Antibody Fv designs against 50S ribosomal protein L1

The starting design was an antibody Fv modelled against 50S ribosomal protein L1, with both VH and VL lying across a lysine- and arginine-rich face of the target.

Target sequence: MAMRKEVTGIKLDDAIVKAREGEKRKFSQTFDLIVNIRNIDLKKPENKFSKDIILPHGRGKDVSVCIISDTISGGVGKNEIEDFSKNKSAAKQFTKKHDFFVCEAPLMPLVGRILGRYLGPKGKMPRLLPPGKDPKSIVDETKQSVRINLRDSPTIQIAIGSEDMQDVQIKENTEKVLEEIKKSLPGKAQIKNAYIKTTMGKPVRIGVL

Starting Fv: VH: EVQLVESGGGLVQPGGSLRLSCAASEFTLSDYKMSWVRQAPGKGLEWVSVIAGGDYTAYADSVKGRFTISRDSSKNTLYLQMNSLRAEDTAVYYCARKGVDFELVYWGQGTLVTVSS VL: DIQMTQPPSPLFASVGDRVTITCRASQSIDDFLAWYQQKPGKAPKLLIYKASNLQSGVPSRFSGSGSETEFTLTISSLQPDDFATYYCQQGDLFTSTFGQGTKVEIK

The two are predicted to dock like this:
């Protein structure tokens, strides 16, 4: 009898190795983790959530982090945020353009009022910029983060590394994400199965969760 | 089942203090925006405070400077420290979890605070 | 900043009536509006979120409509269980603003 009949998957170590198999590309591909959830009704708003996770080894690829501040050079300030109240298309595009937002405390109410309608549904909660802290450190930490979204489909897809990273780093990132998903699932919802793949590669099923 | 259970209400004199608690079960409280909402007897609902990611907090003008929202992740519990209480703070206090479309999807059953001399 | 206005209470109605409750926002809130039902001595219960989406477990006689500044909660055929106070609520990312409530009472 074939053990591999879609139900069991293989060890994560072996799945990572197998996911690297395939045509080499001119660019370093992303490793993606695909997690399917069972026993969840996503028509209930209470079962939807979004959560940011700091990966132990980072994601290996750039993300866009917007600094919202009147005091930090190059930051998006109060006046720019207020102008978005007059142009919904520009506001929507601005919030789509950036993966994460870091915002100083005095501007949080403004961002919440003017941009919240675009940020909230996408799970793009602004991170608070601590007073007196080097903004570089929070931006760098934010760049190591990924977002879990569970909204309209019982499938979570997450970038967990790049082909340039070592297998152990991808493994540890994957284990961190799976642990956090298990903690965050509502009610009787459970991980049904999980797959790892490169961007253009075929998915490999991970066993034993 | 997700549950929110408030406690710590009671009778207090004007100028006094109380600390309300809201114990959460079946979800990690610190992963969500959490609010306090109050309702004076026979009156409507009034938003009081929110705590969000990174411990960002905000307050209604009527309580700013007197009330402090906080949470303890190890106890999965939300708090509202209420100082310099006034008669107009008399209300049932609810904790609620704010959803992704800004709705308050889960509510506790409330705890009554009575400020009277 | 944003004010939510509901009609004065009470609104008198009979079982079987079509009941319409309005809620007006002082400025556009897109469709980020929720409706709650509250019975005496109980916590509010979410009925409608995002202006028109029916919460699970809420009877289909309830419906919501509207966008921007004017919103409506409709009870297509009032039942005895529906005599309660109804609140609309607007929220942004952090704050919430409630209407004053509309109490539906037996005629």
């Amino acid at each position: 009898m074939a053990m591999r009949k879609e139900v069991t998957g293989i060890k994560l170590d072996d799945a990572i190795v197998k996911a690297r198999e395939g045509e080499k590309r001119k660019f370093s591909q992303t490793f993606d983790l695909i997690v399917n959830i069972r026993n969840i009704d996503l028509k209930k708003p209470e079962n939807k959530f979004s959560k940011d996770i700091i990966l132990p080894h980072g994601r290996g690829k750039d993300v866009s982090v917007c600094i919202i501040s009147d005091t930090i050079s190059g930051g998006v300030g109060k006046n720019e945020i207020e102008d978005f109240s007059k142009n919904k298309s520009a506001a929507k595009q601005f919030t789509k353009k950036h993966d994460f937002f870091v915002c100083e405390a005095p501007l949080m109410p403004l961002v919440g009022r003017i941009l919240g309608r675009y940020l909230g549904p996408k799970g793009k909660m602004p991170r608070l910029l601590p007073p007196g802290k080097d903004p570089k450190s929070i931006v760098d930490e934010t760049k190591q983060s990924v977002r879990i979204n569970l909204r309209d489909s019982p499938t979570i897809q997450i970038a967990i590394g790049s082909e340039d990273m070592q297998d152990v780093q991808i493994k540890e990132n994957t284990e961190k994400v799976l642990e956090e998903i298990k903690k965050s699932l509502p009610g009787k919802a459970q991980i049904k199965n999980a797959y790892i793949k490169t961007t253009m590669g075929k998915p490999v099923r991970i066993g034993v969760l | 089942e997700v549950q929110l259970v408030e406690s710590g209400g009671g009778l207090v004199q004007p100028g006094g203090s109380l600390r309300l608690s809201c114990a959460a079960s079946e979800f990690t409280l610190s992963d969500y925006k959490m609010s306090w909402v109050r309702q004076a007897p026979g009156k409507g609902l009034e938003w009081v405070s929110v705590i969000a990611g990174g411990d960002y907090t905000a307050y209604a003008d009527s309580v700013k400077g007197r009330f402090t929202i906080s949470r303890d992740s190890s106890k999965n519990t939300l708090y509202l420290q209420m100082n310099s209480l006034r008669a107009e703070d008399t209300a049932v206090y609810y904790c609620a979890r704010k959803g992704v479309d800004f709705e308050l999807v889960y509510w506790g059953q409330g705890t009554l605070v009575t400020v009277s001399s | 900043d944003i004010q939510m206005t509901q009609p004065p209470s009470p609104l008198f109605a009979s079982v079987g009536d079509r009941v319409t409750i309005t809620c007006r926002a002082s400025q556009s809130i897109d469709d980020f509006l929720a409706w709650y039902q509250q019975k005496p001595g109980k916590a509010p219960k979410l009925l409608i979120y995002k202006a028109s989406n029916l919460q699970s477990g809420v009877p289909s006689r309830f419906s919501g409509s509207g966008s921007e500044t004017e919103f409506t909660l409709t009870i297509s055929s009032l039942q005895p269980d529906d005599f309660a106070t109804y609140y609309c609520q607007q929220g942004d990312l952090f704050t919430s603003t409630f209407g004053q409530g509309t109490k539906v009472e037996i005629k």

Residues are numbered sequentially along each chain. All structures were computed, and each mutation's effect was judged from the predicted interface, with nothing measured.

VH F102 and VL F32, D92, L93 and F94 gathered around the target's helical stretch from M108 to P121, while VL D30 formed salt bridges with target K88 and R117. Target P45 and E46 were met by VL Y49 and Q55 and by VH R97, V105 and Y106. Elsewhere, VH D31 paired with target K51, and VH Y56 rested on target M108 and L128.

Design 1. VL I29R+F32G+Y49T came out far behind the starting design in the prediction, and could not be placed reliably on the target. VL I29 had made no consistent contact, but F32 had covered target R117 and P121, and Y49 had lain against target P45 while hydrogen bonding to the K43 backbone. Losing both rings may have removed needed surface, though the arginine could also have disturbed CDR-L1.

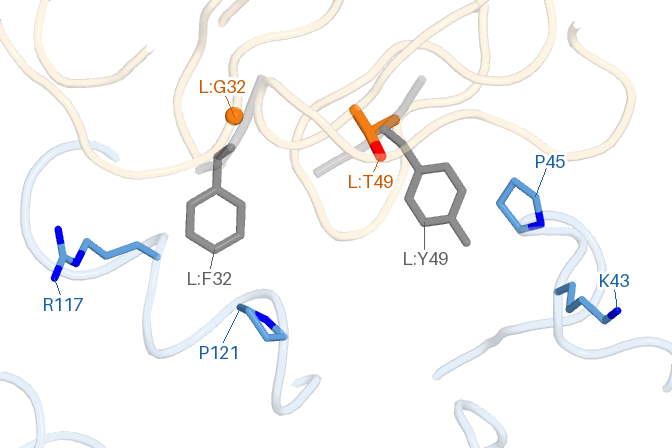
VL F32G and Y49T with target K43, P45, R117 and P121, showing old side chains in gray, new ones in orange and target residues in blue. Here and below, any dashes link polar atoms that lie close in one sampled model; a bond that most other predictions lack is treated as absent in the text.

Design 2. With VH D101P, the prediction fell far behind the running best and gave no dependable pose. The aspartate had only grazed target P121 and R151, so its contacts hardly explain the drop. Proline restricts the backbone and may have reshaped CDR-H3 just before VH F102.

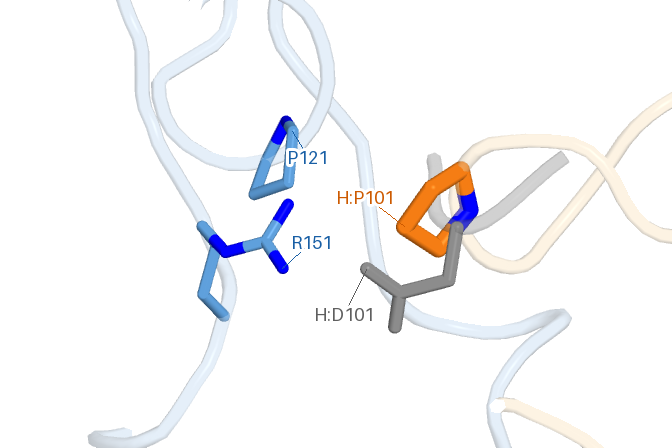
VH D101P laid onto the earlier design's pose, with target P121 and R151.

Design 3. VH T28R+F102W+VL D30Q also finished far behind, leaving the Fv's position uncertain. VH T28 had brushed target K183, VH F102 had sat against target G116, R117 and G120, and VL D30 had paired with target K88 and R117. Added positive charge, a bulkier ring and the loss of an acid were all plausible causes, and could not be separated.

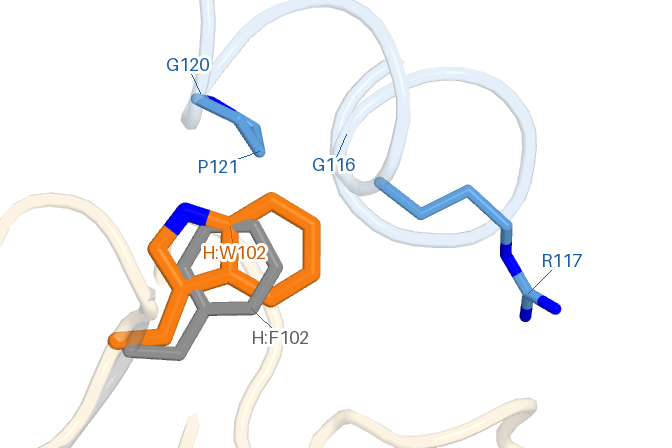
VH F102W laid onto the earlier design's pose, with target G116, R117, G120 and P121.

Design 4. VL D92E came out behind in the prediction. Aspartate had fitted against target G112 and R113, whereas glutamate kept only R113, and neighbouring VL L93 lost its backbone hydrogen bond to target G112. Since the charge was unchanged, the extra methylene probably spoiled the close approach of CDR-L3 to the helix.

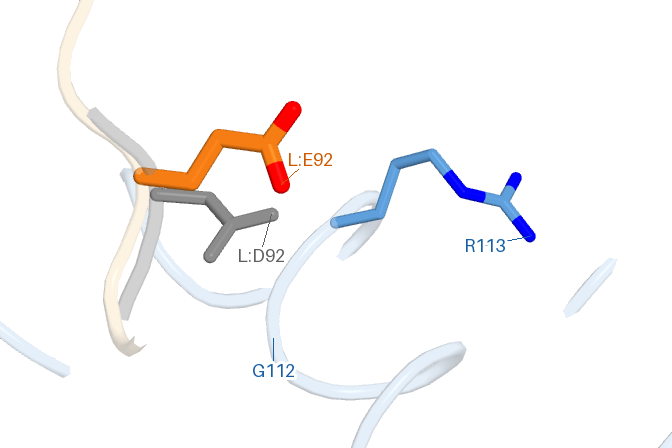
VL D92E with target G112 and R113.

Design 5. The prediction put VH F102L+VL D30E+F32V behind the running best. VH L102 only skimmed target G116, R117 and G120, and VL V32 kept target R117 but lost P121. VL E30 still touched target K88 and R117, without salt bridges, and hydrogen bonded to target Y118. VH K33 and VL L93 also slipped off target M125. The smaller aliphatic side chains seemed to cover the helix less well than the rings, although no single mutation could be blamed.

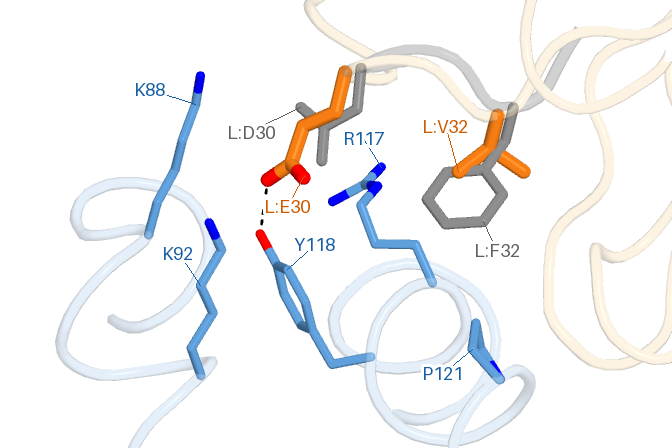
VL D30E and F32V with target K88, K92, R117, Y118 and P121.

Design 6. VL D30E alone came out about level. The glutamate traded the salt bridges with target K88 and R117 for a hydrogen bond to target Y118, and VH D31 sat less closely against target K51. Those bridges therefore appeared replaceable, which pointed to the phenylalanine mutations as the likelier cost in design 5.

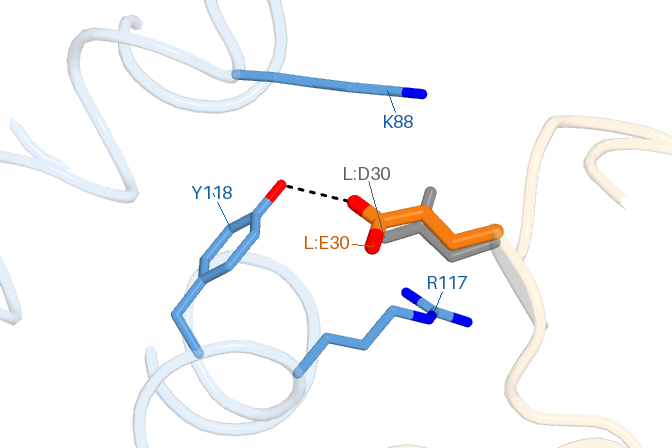
VL D30E with target K88, R117 and Y118.

Design 7. VL D92Y dropped far behind in the prediction, and no convincing complex emerged. A large, neutral ring had replaced the short acid beside target G112 and R113. As even glutamate had fared poorly there, crowding was a reasonable explanation, perhaps compounded by the lost charge.

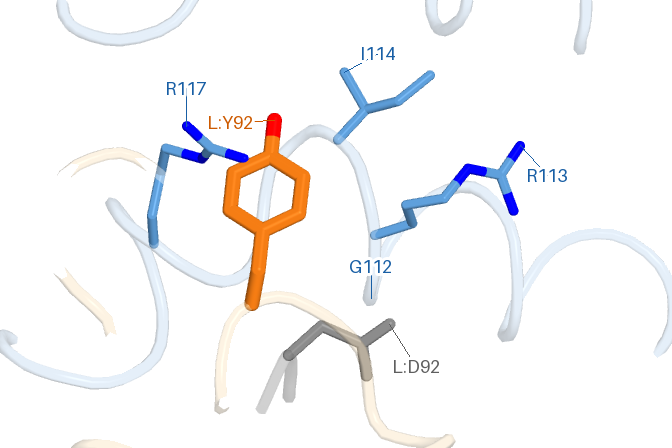
VL D92Y laid onto the earlier design's pose, with target G112, R113, I114 and R117.

Design 8. VH D101E left the prediction essentially unchanged. The glutamate still grazed target P121 and lost the faint contact with target R151. This tolerance fitted the idea that proline had hurt through the loop's shape, though removal of the acid could also have mattered.

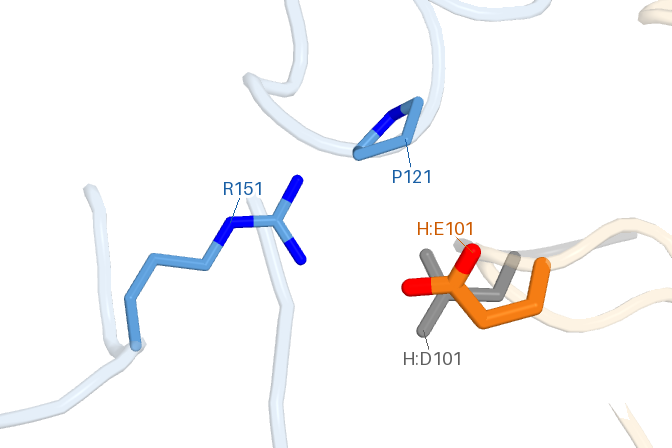
VH D101E with target P121 and R151.

Design 9. VH R97E+D101P+VL Y49F ended far behind the running best. VH E97 lost the arginine's hydrogen bond to the target E46 backbone. VL F49 stayed on target P45 but lacked the hydroxyl to bond with the K43 backbone. VH P101 settled against target P121, while contacts disappeared between VH F102 and target G120, VL D30 and target R117, and VL F32 and target P121. The proline, already costly alone, was the leading suspect.

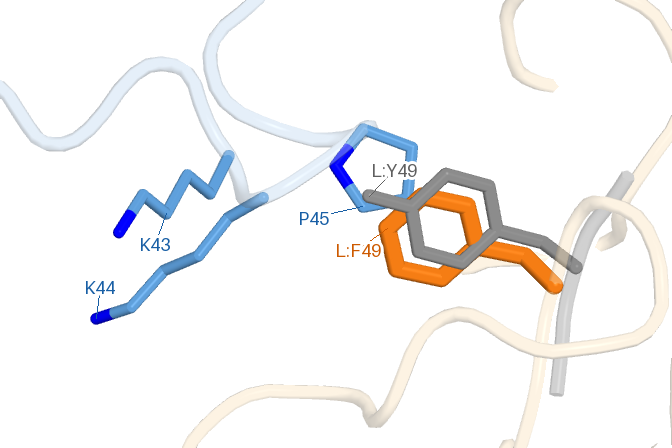
VL Y49F with target K43, K44 and P45.

Design 10. VH G54H+R97N+V105I came out roughly even. Where glycine had scarcely reached target L128, VH H54 lay against target R127 and hydrogen bonded to target D52. VH I105 touched target P45 as well as E46. VH N97 gave up the bond to the target E46 backbone, but VH Y32 took it over and VH Y106 also bonded to E46. VH D31 loosened against target K51. Gains and losses may have cancelled, and none of these mutations was kept.

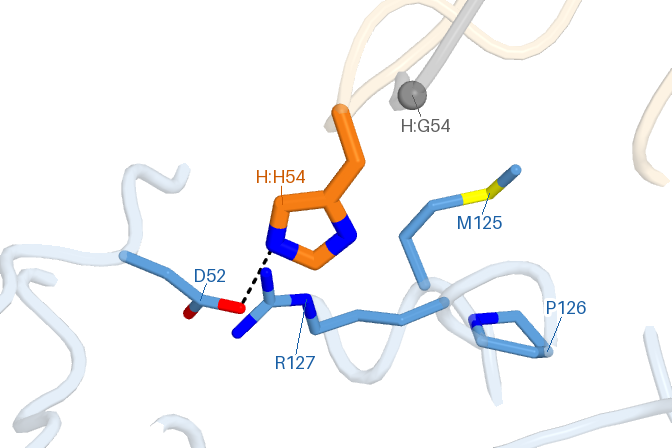
VH G54H with target D52, M125, P126 and R127.

Design 11. VL F32R came out far behind, with no trustworthy placement of the Fv. The phenylalanine had offered a flat, nonpolar face to target R117 and P121. Arginine removed that face and probably brought repulsion from target R117. Glycine and valine here had also appeared only in designs that fell behind, consistent with a preference for the ring.

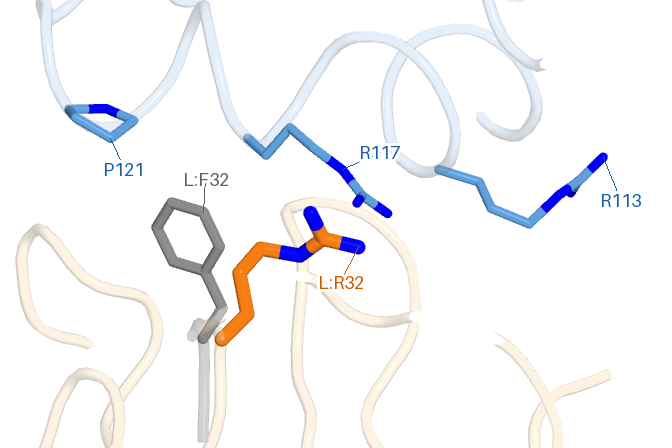
VL F32R laid onto the earlier design's pose, with target R113, R117 and P121.

Design 12. VH G54D came out ahead in the prediction and became the running best. In place of glycine's marginal contact, the aspartate formed a salt bridge with target R127, hydrogen bonded to the target L128 backbone and rested against that leucine. A short acid evidently suited this loop, offering a charge pairing that the histidine in design 10 had not made.

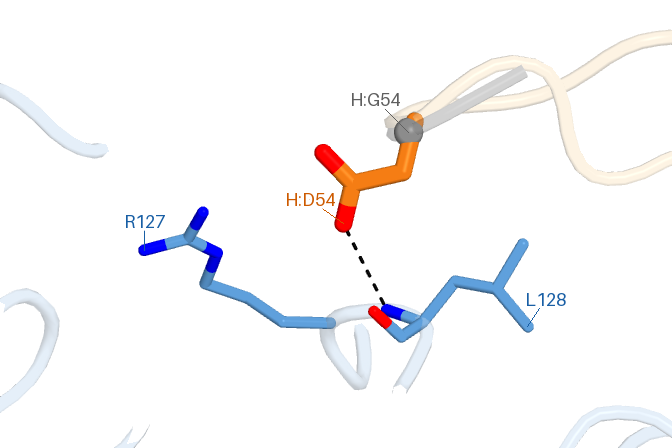
VH G54D with target R127 and L128.

Design 13. VL Q55R, added on top of VH G54D, made no clear difference and was not kept. Glutamine had touched target P45 and hydrogen bonded to target E46. Arginine made a salt bridge with E46 but left P45, while VH D54 lost its packing against target L128. The new charge pair may simply have offset those losses.

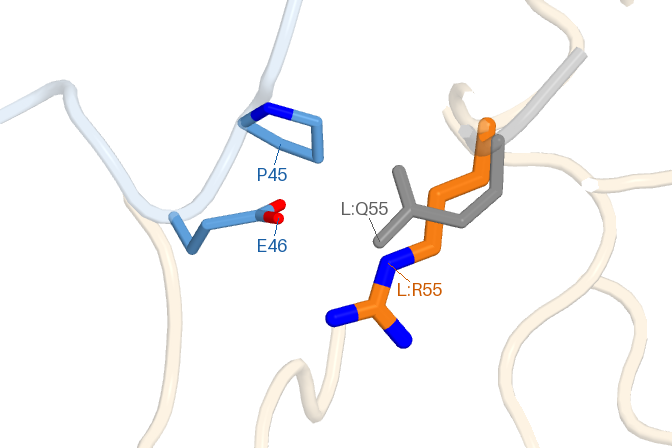
VL Q55R with target P45 and E46.

Design 14. VL D92R fell far behind the running best, and its binding pose was unresolved. The mutation put a long, positive side chain where aspartate had nestled against target G112 and R113. Crowding would account for all the substitutions tried here, and repulsion from target R113 probably added to it.

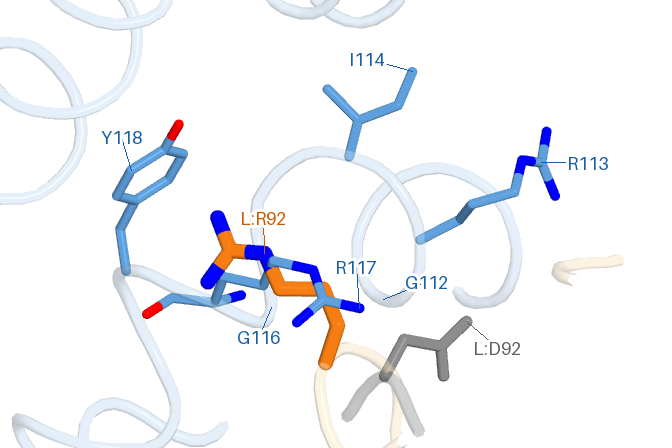
VL D92R laid onto the earlier design's pose, with target G112, R113, I114, G116, R117 and Y118.

Design 15. VH A58H+E103L+VL Q55R came out ahead in the prediction and was kept. VH H58 reached target P109, where alanine had made no lasting contact, and VH L103 lay against target P45, which glutamate had only brushed. VL R55 bridged to target E46, this time retaining P45. VL S56 gained hydrogen bonds to target D41 and the K43 backbone, although VL L93 lost its backbone bond to target G112. Because VL Q55R alone had been neutral, the gain probably needed one or both VH mutations, perhaps through better coverage of the target prolines.

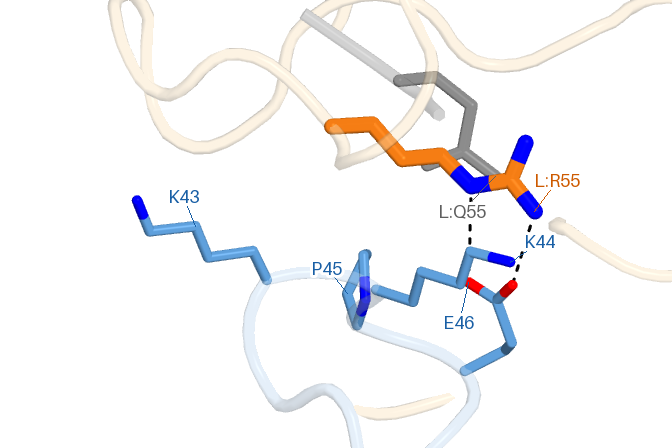
VL Q55R with target K43, K44, P45 and E46.

The best design overall was design 15, carrying VH G54D+A58H+E103L+VL Q55R. It came out ahead of the start with a confidently predicted interface, though whether it really binds is unknown.

Final Fv: VH: EVQLVESGGGLVQPGGSLRLSCAASEFTLSDYKMSWVRQAPGKGLEWVSVIAGDDYTHYADSVKGRFTISRDSSKNTLYLQMNSLRAEDTAVYYCARKGVDFLLVYWGQGTLVTVSS VL: DIQMTQPPSPLFASVGDRVTITCRASQSIDDFLAWYQQKPGKAPKLLIYKASNLRSGVPSRFSGSGSETEFTLTISSLQPDDFATYYCQQGDLFTSTFGQGTKVEIK

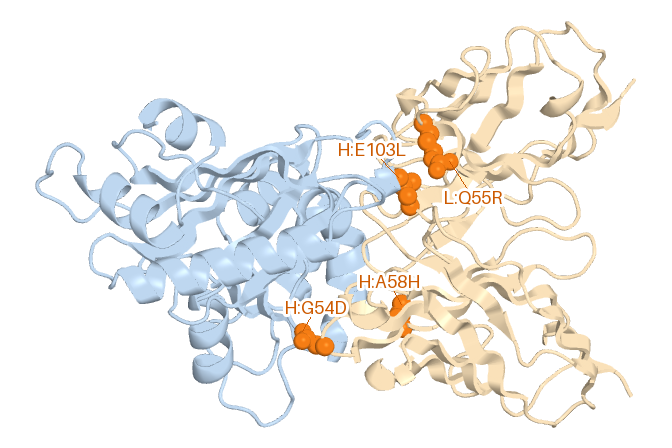
The whole final complex, with the target in pale blue, the binder in pale orange and side chains that differ from the start as orange spheres.

The predictions favored a close fit along the target helix around G112 to P121: a short aspartate at VL 92, phenylalanine at VL 32 and, on less direct evidence, at VH 102, with VL L93 and F94 supplying nonpolar cover. An aspartate at VH 54, facing target R127 and L128, was the one gain traced to a single mutation. Either acid served at VL 30 and VH 101. Histidine at VH 58 against target P109, leucine at VH 103 against target P45 and arginine at VL 55 beside target E46 were favored as a set. The predictions argued against larger side chains at VL 92, arginine at VL 32, proline at VH 101, and shrinking the aromatic residues that covered the helix.